Researcher: The target is a bacterial polymerase nucleotidyl transferase domain-containing protein: MRRTDILNVLRQHLPMLRERFGVRELAVFGSTARDEASDRSDIDVLVTFETGAHVGFFKLAELKDFLEGALGMPVDLLTPASLHPRIRDRVLKEAVRAG

The starting nanobody, numbered sequentially along its chain, is: QVQLVESGGGSVQAGGSLRLSCAASGSIDSIYTMAWFRQAPGKGREGVAVIGSSTSINDAVKGRFTISQDNAKNTLYLQMNSLKPEDTAMYYCAAAKYRLPGGLGYSAELYDYWGQGTQVTVSS

Modeller: All structures and binding outcomes here are computed predictions, with nothing measured.

Researcher: What does Y to F at position 98, in the binder's CDR3, do?

Modeller: The starting design has no reliable pose, so Y98 has no assignable contacts. The candidate scores about level with it. Removing this hydroxyl leaves the pose uncertain, and the start remains the working design.

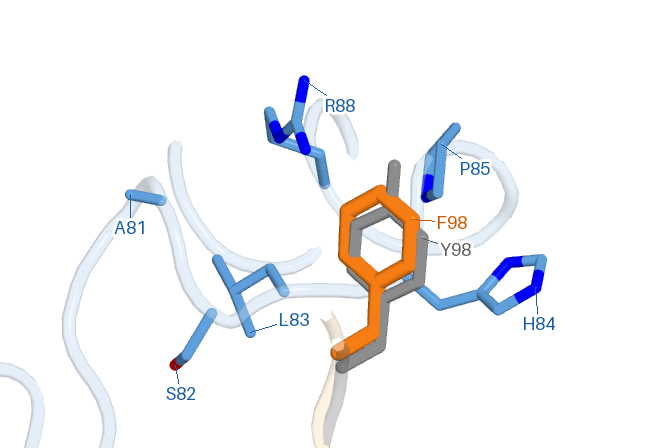
Y to F at position 98 near target L83, H84 and P85, with the old side chain gray, the new one orange and target residues blue. Dashes in these pictures mark polar contacts in a single prediction; the description keeps to bonds found in a majority of the models.

Researcher: And Y to F at position 32, in CDR1?

Modeller: Y32's contacts are likewise unknown. This candidate is a better predicted binder and becomes the working design. A credible pose appears, with F32 against target G56, L60, A81 and S82. That largely nonpolar patch probably suits a ring with no hydroxyl to bury.

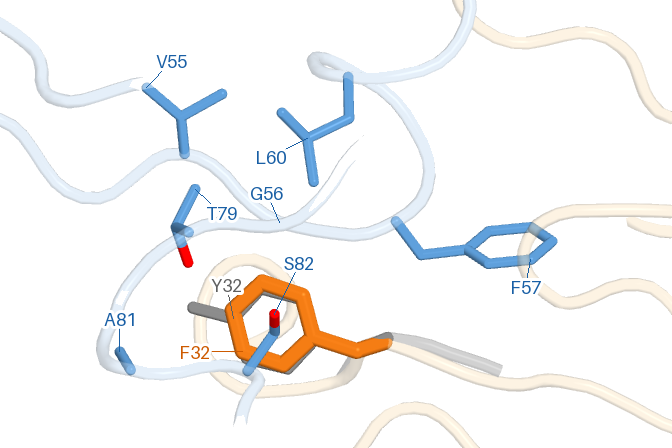
Y to F at position 32, with target G56, L60, A81 and S82.

Researcher: What about D to I at position 29, F to L at 32 and Y to F at 98?

Modeller: Besides F32's patch, this involves binder D29, which touches target H54 and V55 and forms a salt bridge with K59, and binder Y98, which rests on target L83, H84 and P85. The predicted effect is negative, and the pose becomes uncertain. Losing the charge pair or the ring at 32 could explain it.

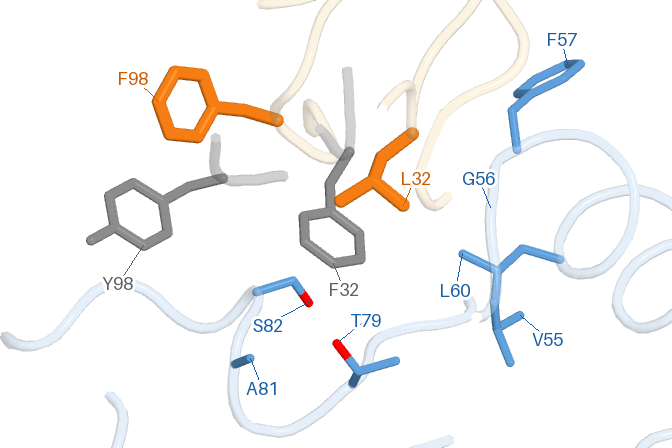
F to L at position 32 and Y to F at 98, with target G56, L60 and S82.

Researcher: Suppose F to L at position 32 comes with Y to Q at 98.

Modeller: F32 lies on target G56 and L60, and Y98 on the L83 to P85 loop. The candidate scores far below the working design, with no dependable pose. Both aromatic faces are gone, which plausibly weakens packing at both sites.

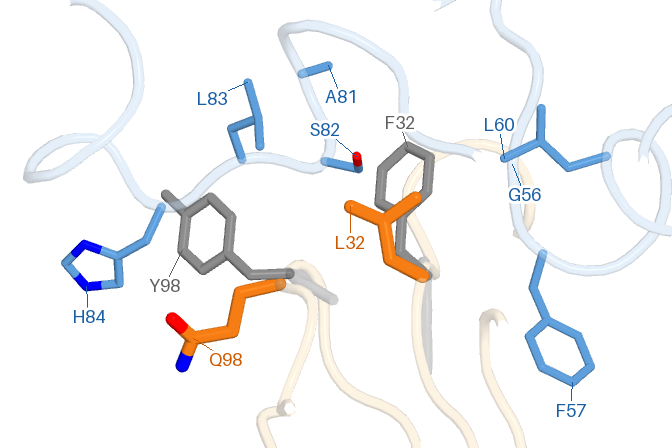
F to L at position 32 and Y to Q at 98, laid onto the earlier pose, with target L60, L83 and H84.

Researcher: How about I to V at position 28, F to V at 32 and R to S at 99?

Modeller: Binder I28 only grazes target F57 and F58, while F32 covers its patch. Binder R99 forms a salt bridge with target D76, lies against L78 and has a backbone hydrogen bond with S82. The combination is computed to be strongly unfavorable, and no clear pose emerges. All three side chains shrink, probably leaving gaps.

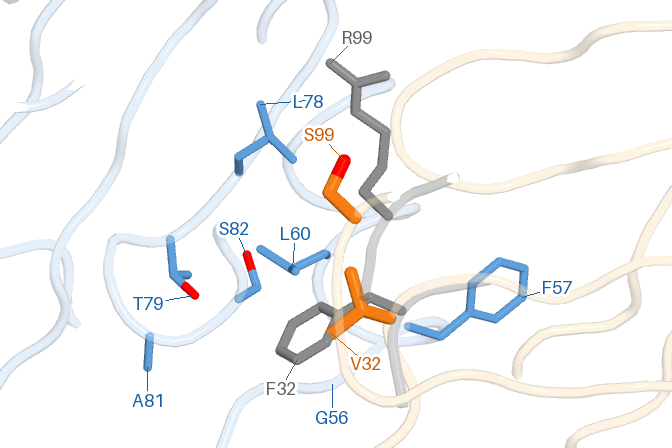
F to V at position 32 and R to S at 99, with target L60, L78 and S82.

Researcher: What follows from I to T at position 31 with Y to L at 98?

Modeller: Binder I31 makes a backbone-to-backbone hydrogen bond with target F57, and Y98 leans on the loop around target H84. This is a much poorer predicted binder, without a settled pose. Threonine could keep a backbone bond, so the missing ring is a suspect, though neither replacement is isolated.

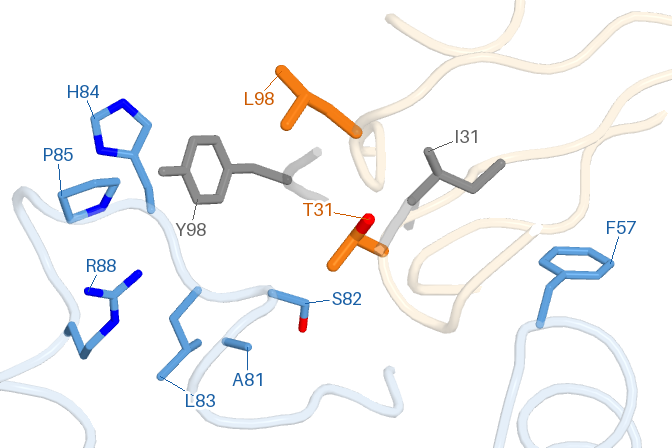
Y to L at position 98 and I to T at 31, with target F57, H84 and P85.

Researcher: And M to L at position 34 with Y to V at 98?

Modeller: Binder M34 nestles against target F57 and F58, and Y98 against L83 to P85. The predicted effect is strongly negative, with the placement unresolved. Both newcomers are hydrophobic, so shape may matter: leucine lacks methionine's flexible reach, and valine lacks tyrosine's broad face.

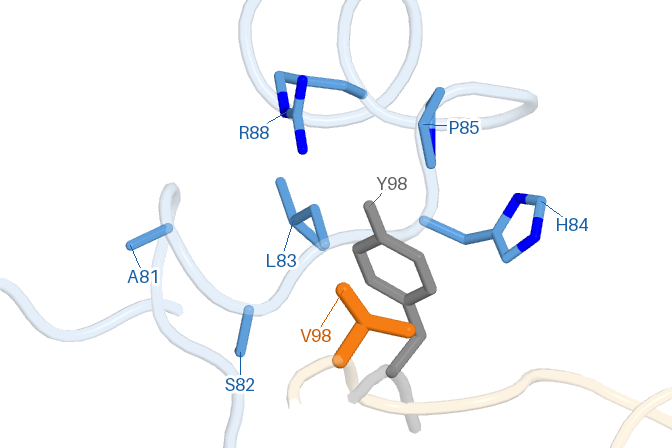
Y to V at position 98, with target L83, H84 and P85.

Researcher: What of S to A at position 53, S to T at 56 and A to G at 96?

Modeller: Binder S53, in CDR2, hydrogen-bonds to target D76, while the other two make no lasting contact. The candidate scores above the working design and replaces it. A53 touches target L78 and forms a backbone hydrogen bond with L77, while T56 and G96 stay uninvolved.

Elsewhere, binder N71 bonds to target F58's backbone, R99 reaches target L60, and L100 meets target H84. Binder R99 loses its salt bridge, D29 leaves target V55, and F32 leaves target A81. Alanine may sit more snugly against the target's strand, but the three replacements share the credit.

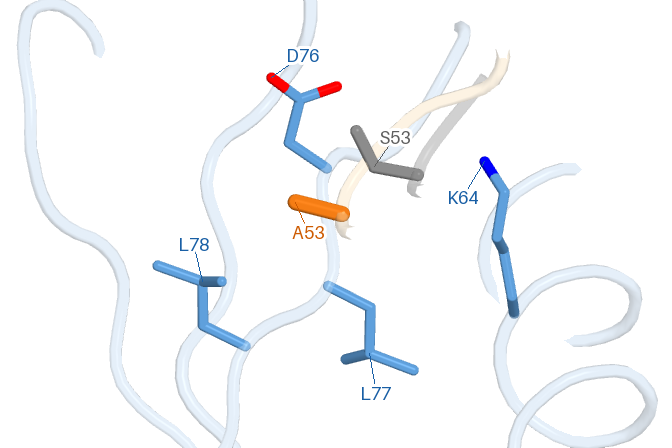
S to A at position 53, with target D76, L77 and L78.

Researcher: What happens with Y to Q at position 98 and R to Y at 99?

Modeller: Y98 holds the loop around target H84. R99 now lies along target L60 and L78 and hydrogen-bonds to the backbones of L77 and S82. The pair is computed to be very unfavorable, leaving no trustworthy pose. Tyrosine probably cannot copy arginine's flexible stem and hydrogen-bonding tip, and position 98 loses its ring too.

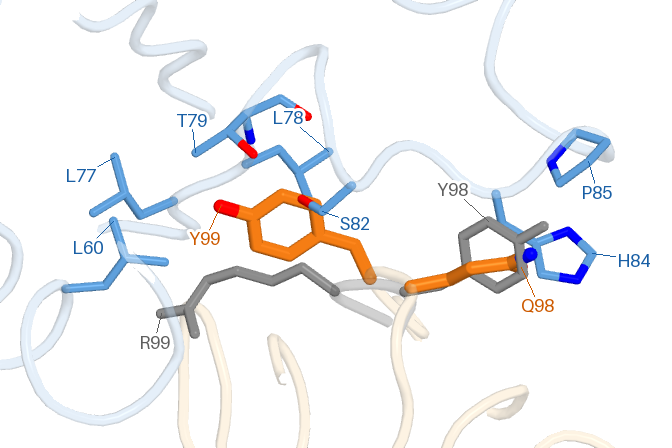
R to Y at position 99 and Y to Q at 98, laid onto the earlier pose, with target L60, L78 and H84.

Researcher: Take A to R at position 53 with R to N at 99.

Modeller: A53 sits against target L77 and L78, and R99 spans target L60 and L78. The candidate scores well below the working design and has no definite pose. Despite the acidic target D76 nearby, arginine may be too bulky at 53, and asparagine is probably too short at 99.

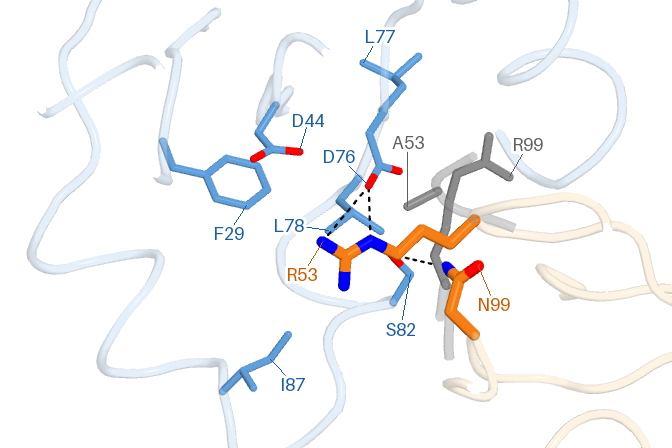
A to R at position 53 and R to N at 99, with target D76, L77 and L78.

Researcher: How does F to I at position 32 fare with Y to R at 98?

Modeller: F32 contacts target G56, L60 and S82, and Y98 contacts L83 to P85. The result is a far poorer predicted binder whose pose is uncertain. Neither a branched nor a charged side chain seems likely to reproduce flat ring packing.

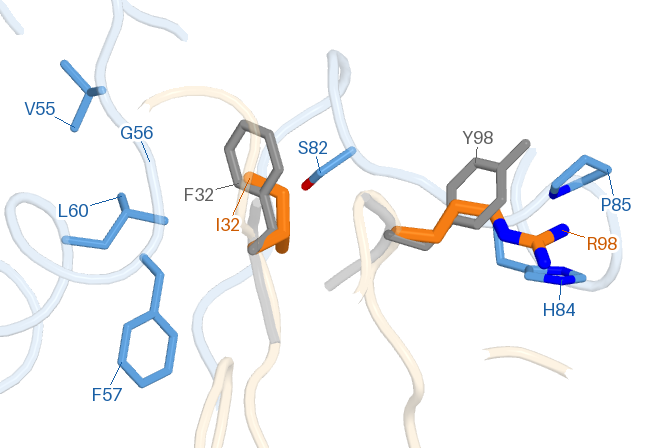
F to I at position 32 and Y to R at 98, laid onto the earlier pose, with target G56, L60 and H84.

Researcher: And F to Q at position 32 with A to I at 53?

Modeller: F32 covers target G56 and L60, while A53 adjoins the L77 and L78 strand. The predicted effect is negative and large, and no convincing pose remains. Glutamine brings polarity to a greasy patch, and isoleucine may crowd the strand.

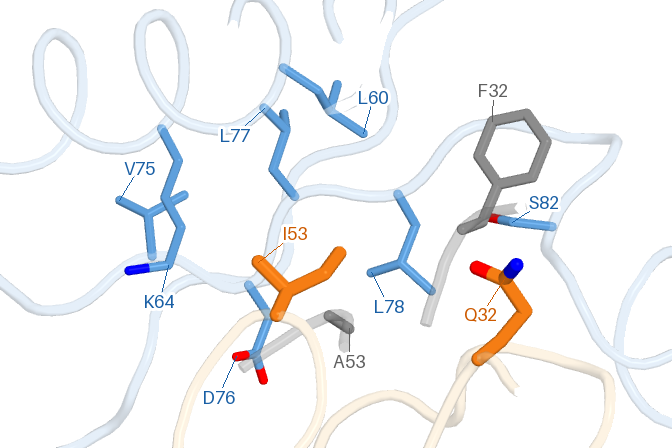
A to I at position 53 and F to Q at 32, with target L60, L77 and L78.

Researcher: What about I to Q at position 28 with A to T at 53?

Modeller: Binder I28 now rests on target F58, and A53 on target L78. This scores far below the working design, with no reliable placement. Glutamine may be a poor partner for F58's ring, or even threonine's branch may be too much at 53.

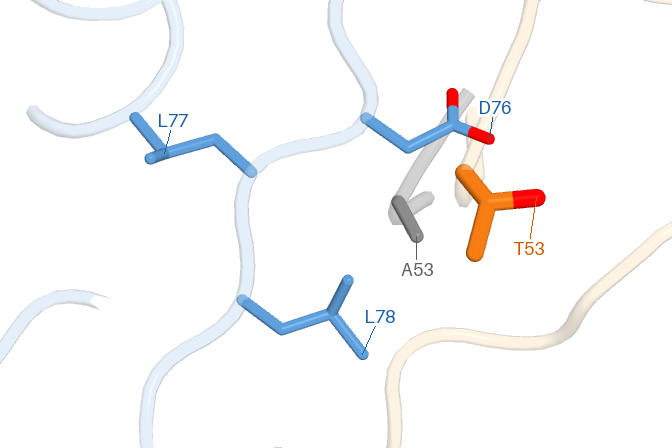
A to T at position 53, with target D76, L77 and L78.

Researcher: What comes of P to I at position 101 and Y to G at 106, both in CDR3?

Modeller: Binder P101 touches target I87, and Y106 has no consistent contact. The candidate is a much better predicted binder and becomes the working design. I101 reaches both target L78 and I87, while G106 makes no stable contact. Binder A53 trades its backbone bond with target L77 for one to K64, and the N71 bond to target F58 and L100 contact with target H84 disappear. Isoleucine plausibly fills a hydrophobic gap, though glycine could also help by letting the loop adjust.

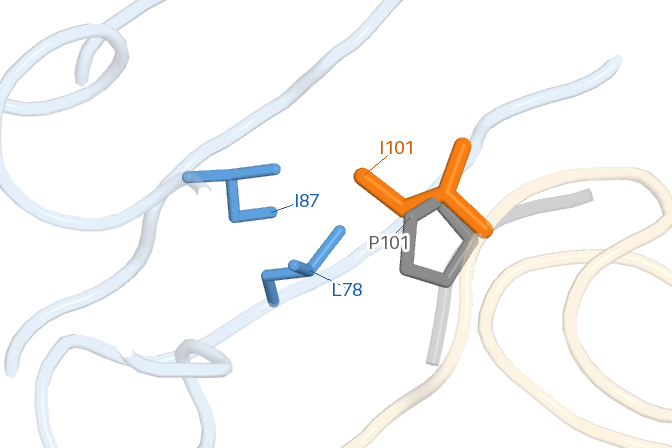
P to I at position 101, with target L78 and I87.

Researcher: What does F to I at position 32 do alone?

Modeller: F32 still sits on target G56, L60 and S82. The replacement is computed to be strongly unfavorable, and the pose is no longer dependable. Here the change is isolated, so hydrophobicity alone appears insufficient. A flat ring probably fits over target G56, which has no side chain, in a way isoleucine cannot.

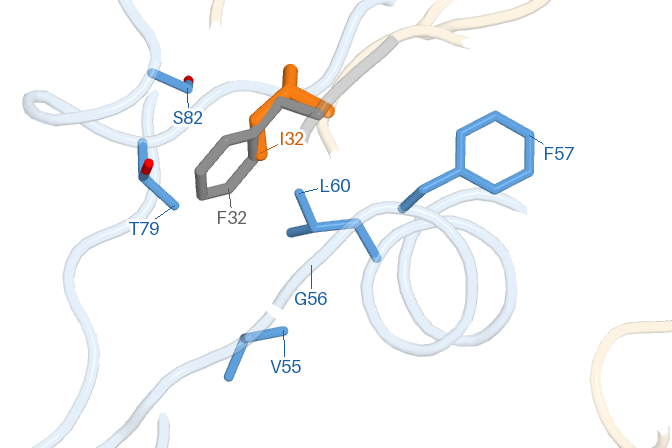
F to I at position 32, with target G56, L60 and S82.

Researcher: Consider D to L at position 29, I to V at 31 and L to R at 100.

Modeller: Binder D29 touches target H54 and pairs with K59, I31 bonds to target F57's backbone, and L100 has no persistent partner. The predicted effect is sharply negative, with no firm pose. Leucine cannot form the salt bridge, a likely cost, though the other replacements may contribute.

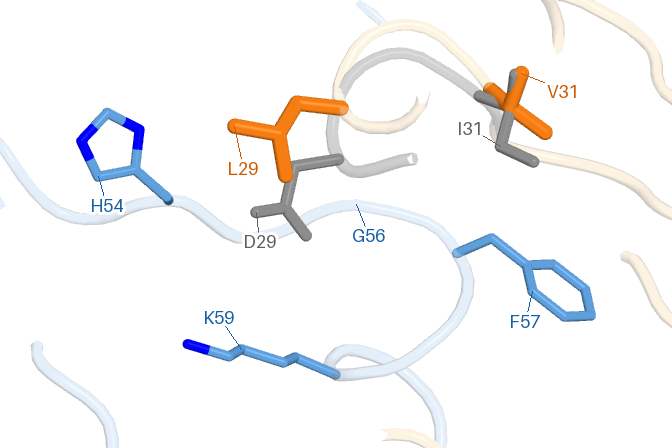
D to L at position 29 and I to V at 31, with target H54, F57 and K59.

Researcher: And F to N at position 32, T to F at 33 and R to W at 99?

Modeller: F32 lies on target G56 and L60, T33 just brushes target F57, and R99 joins target L60 and L78 to the backbones of L77 and S82. The candidate scores far below the working design and lacks a credible pose. New rings at 33 and 99 may crowd the interface while position 32 loses its own.

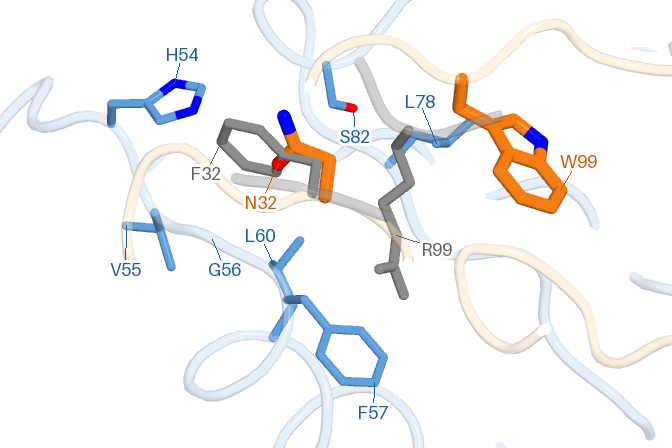
R to W at position 99 and F to N at 32, with target G56, L60 and L78.

Researcher: Which design is best overall?

Modeller: The one carrying F32, A53, T56, G96, I101 and G106, a far better predicted binder than the start, with a confidently modelled interface: QVQLVESGGGSVQAGGSLRLSCAASGSIDSIFTMAWFRQAPGKGREGVAVIGASTTINDAVKGRFTISQDNAKNTLYLQMNSLKPEDTAMYYCAAGKYRLIGGLGGSAELYDYWGQGTQVTVSS

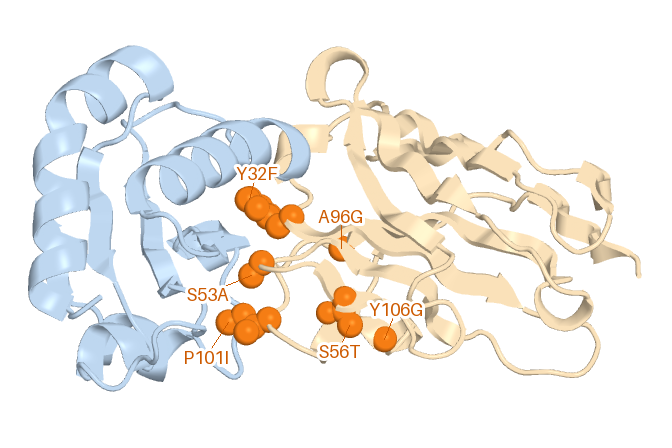
The final complex, with the target pale blue, the binder pale orange and side chains that differ from the start as orange spheres.

Researcher: What does this target want from a binder?

Modeller: The predictions favor close-fitting hydrophobic cover with a few polar anchors. The firmest preference is phenylalanine at binder position 32, over target G56 and L60. Target F57 and F58 are enclosed by binder I28, M34 and I51, together with framework residues A24, Q69, N71, N74 and L76, while binder I31 bonds to F57's backbone.

The other preferences rest on combined replacements and are less certain. They are an acid at 29 for target K59, a small residue at 53 beside target D76, tyrosine's ring at 98 on target L83 to P85, arginine at 99 along target L60 and L78, and a branched hydrophobe at 101 between target L78 and I87. The predictions argue against polar or aliphatic substitutes at 32 and 98, added bulk at 53, and giving up D29 or R99.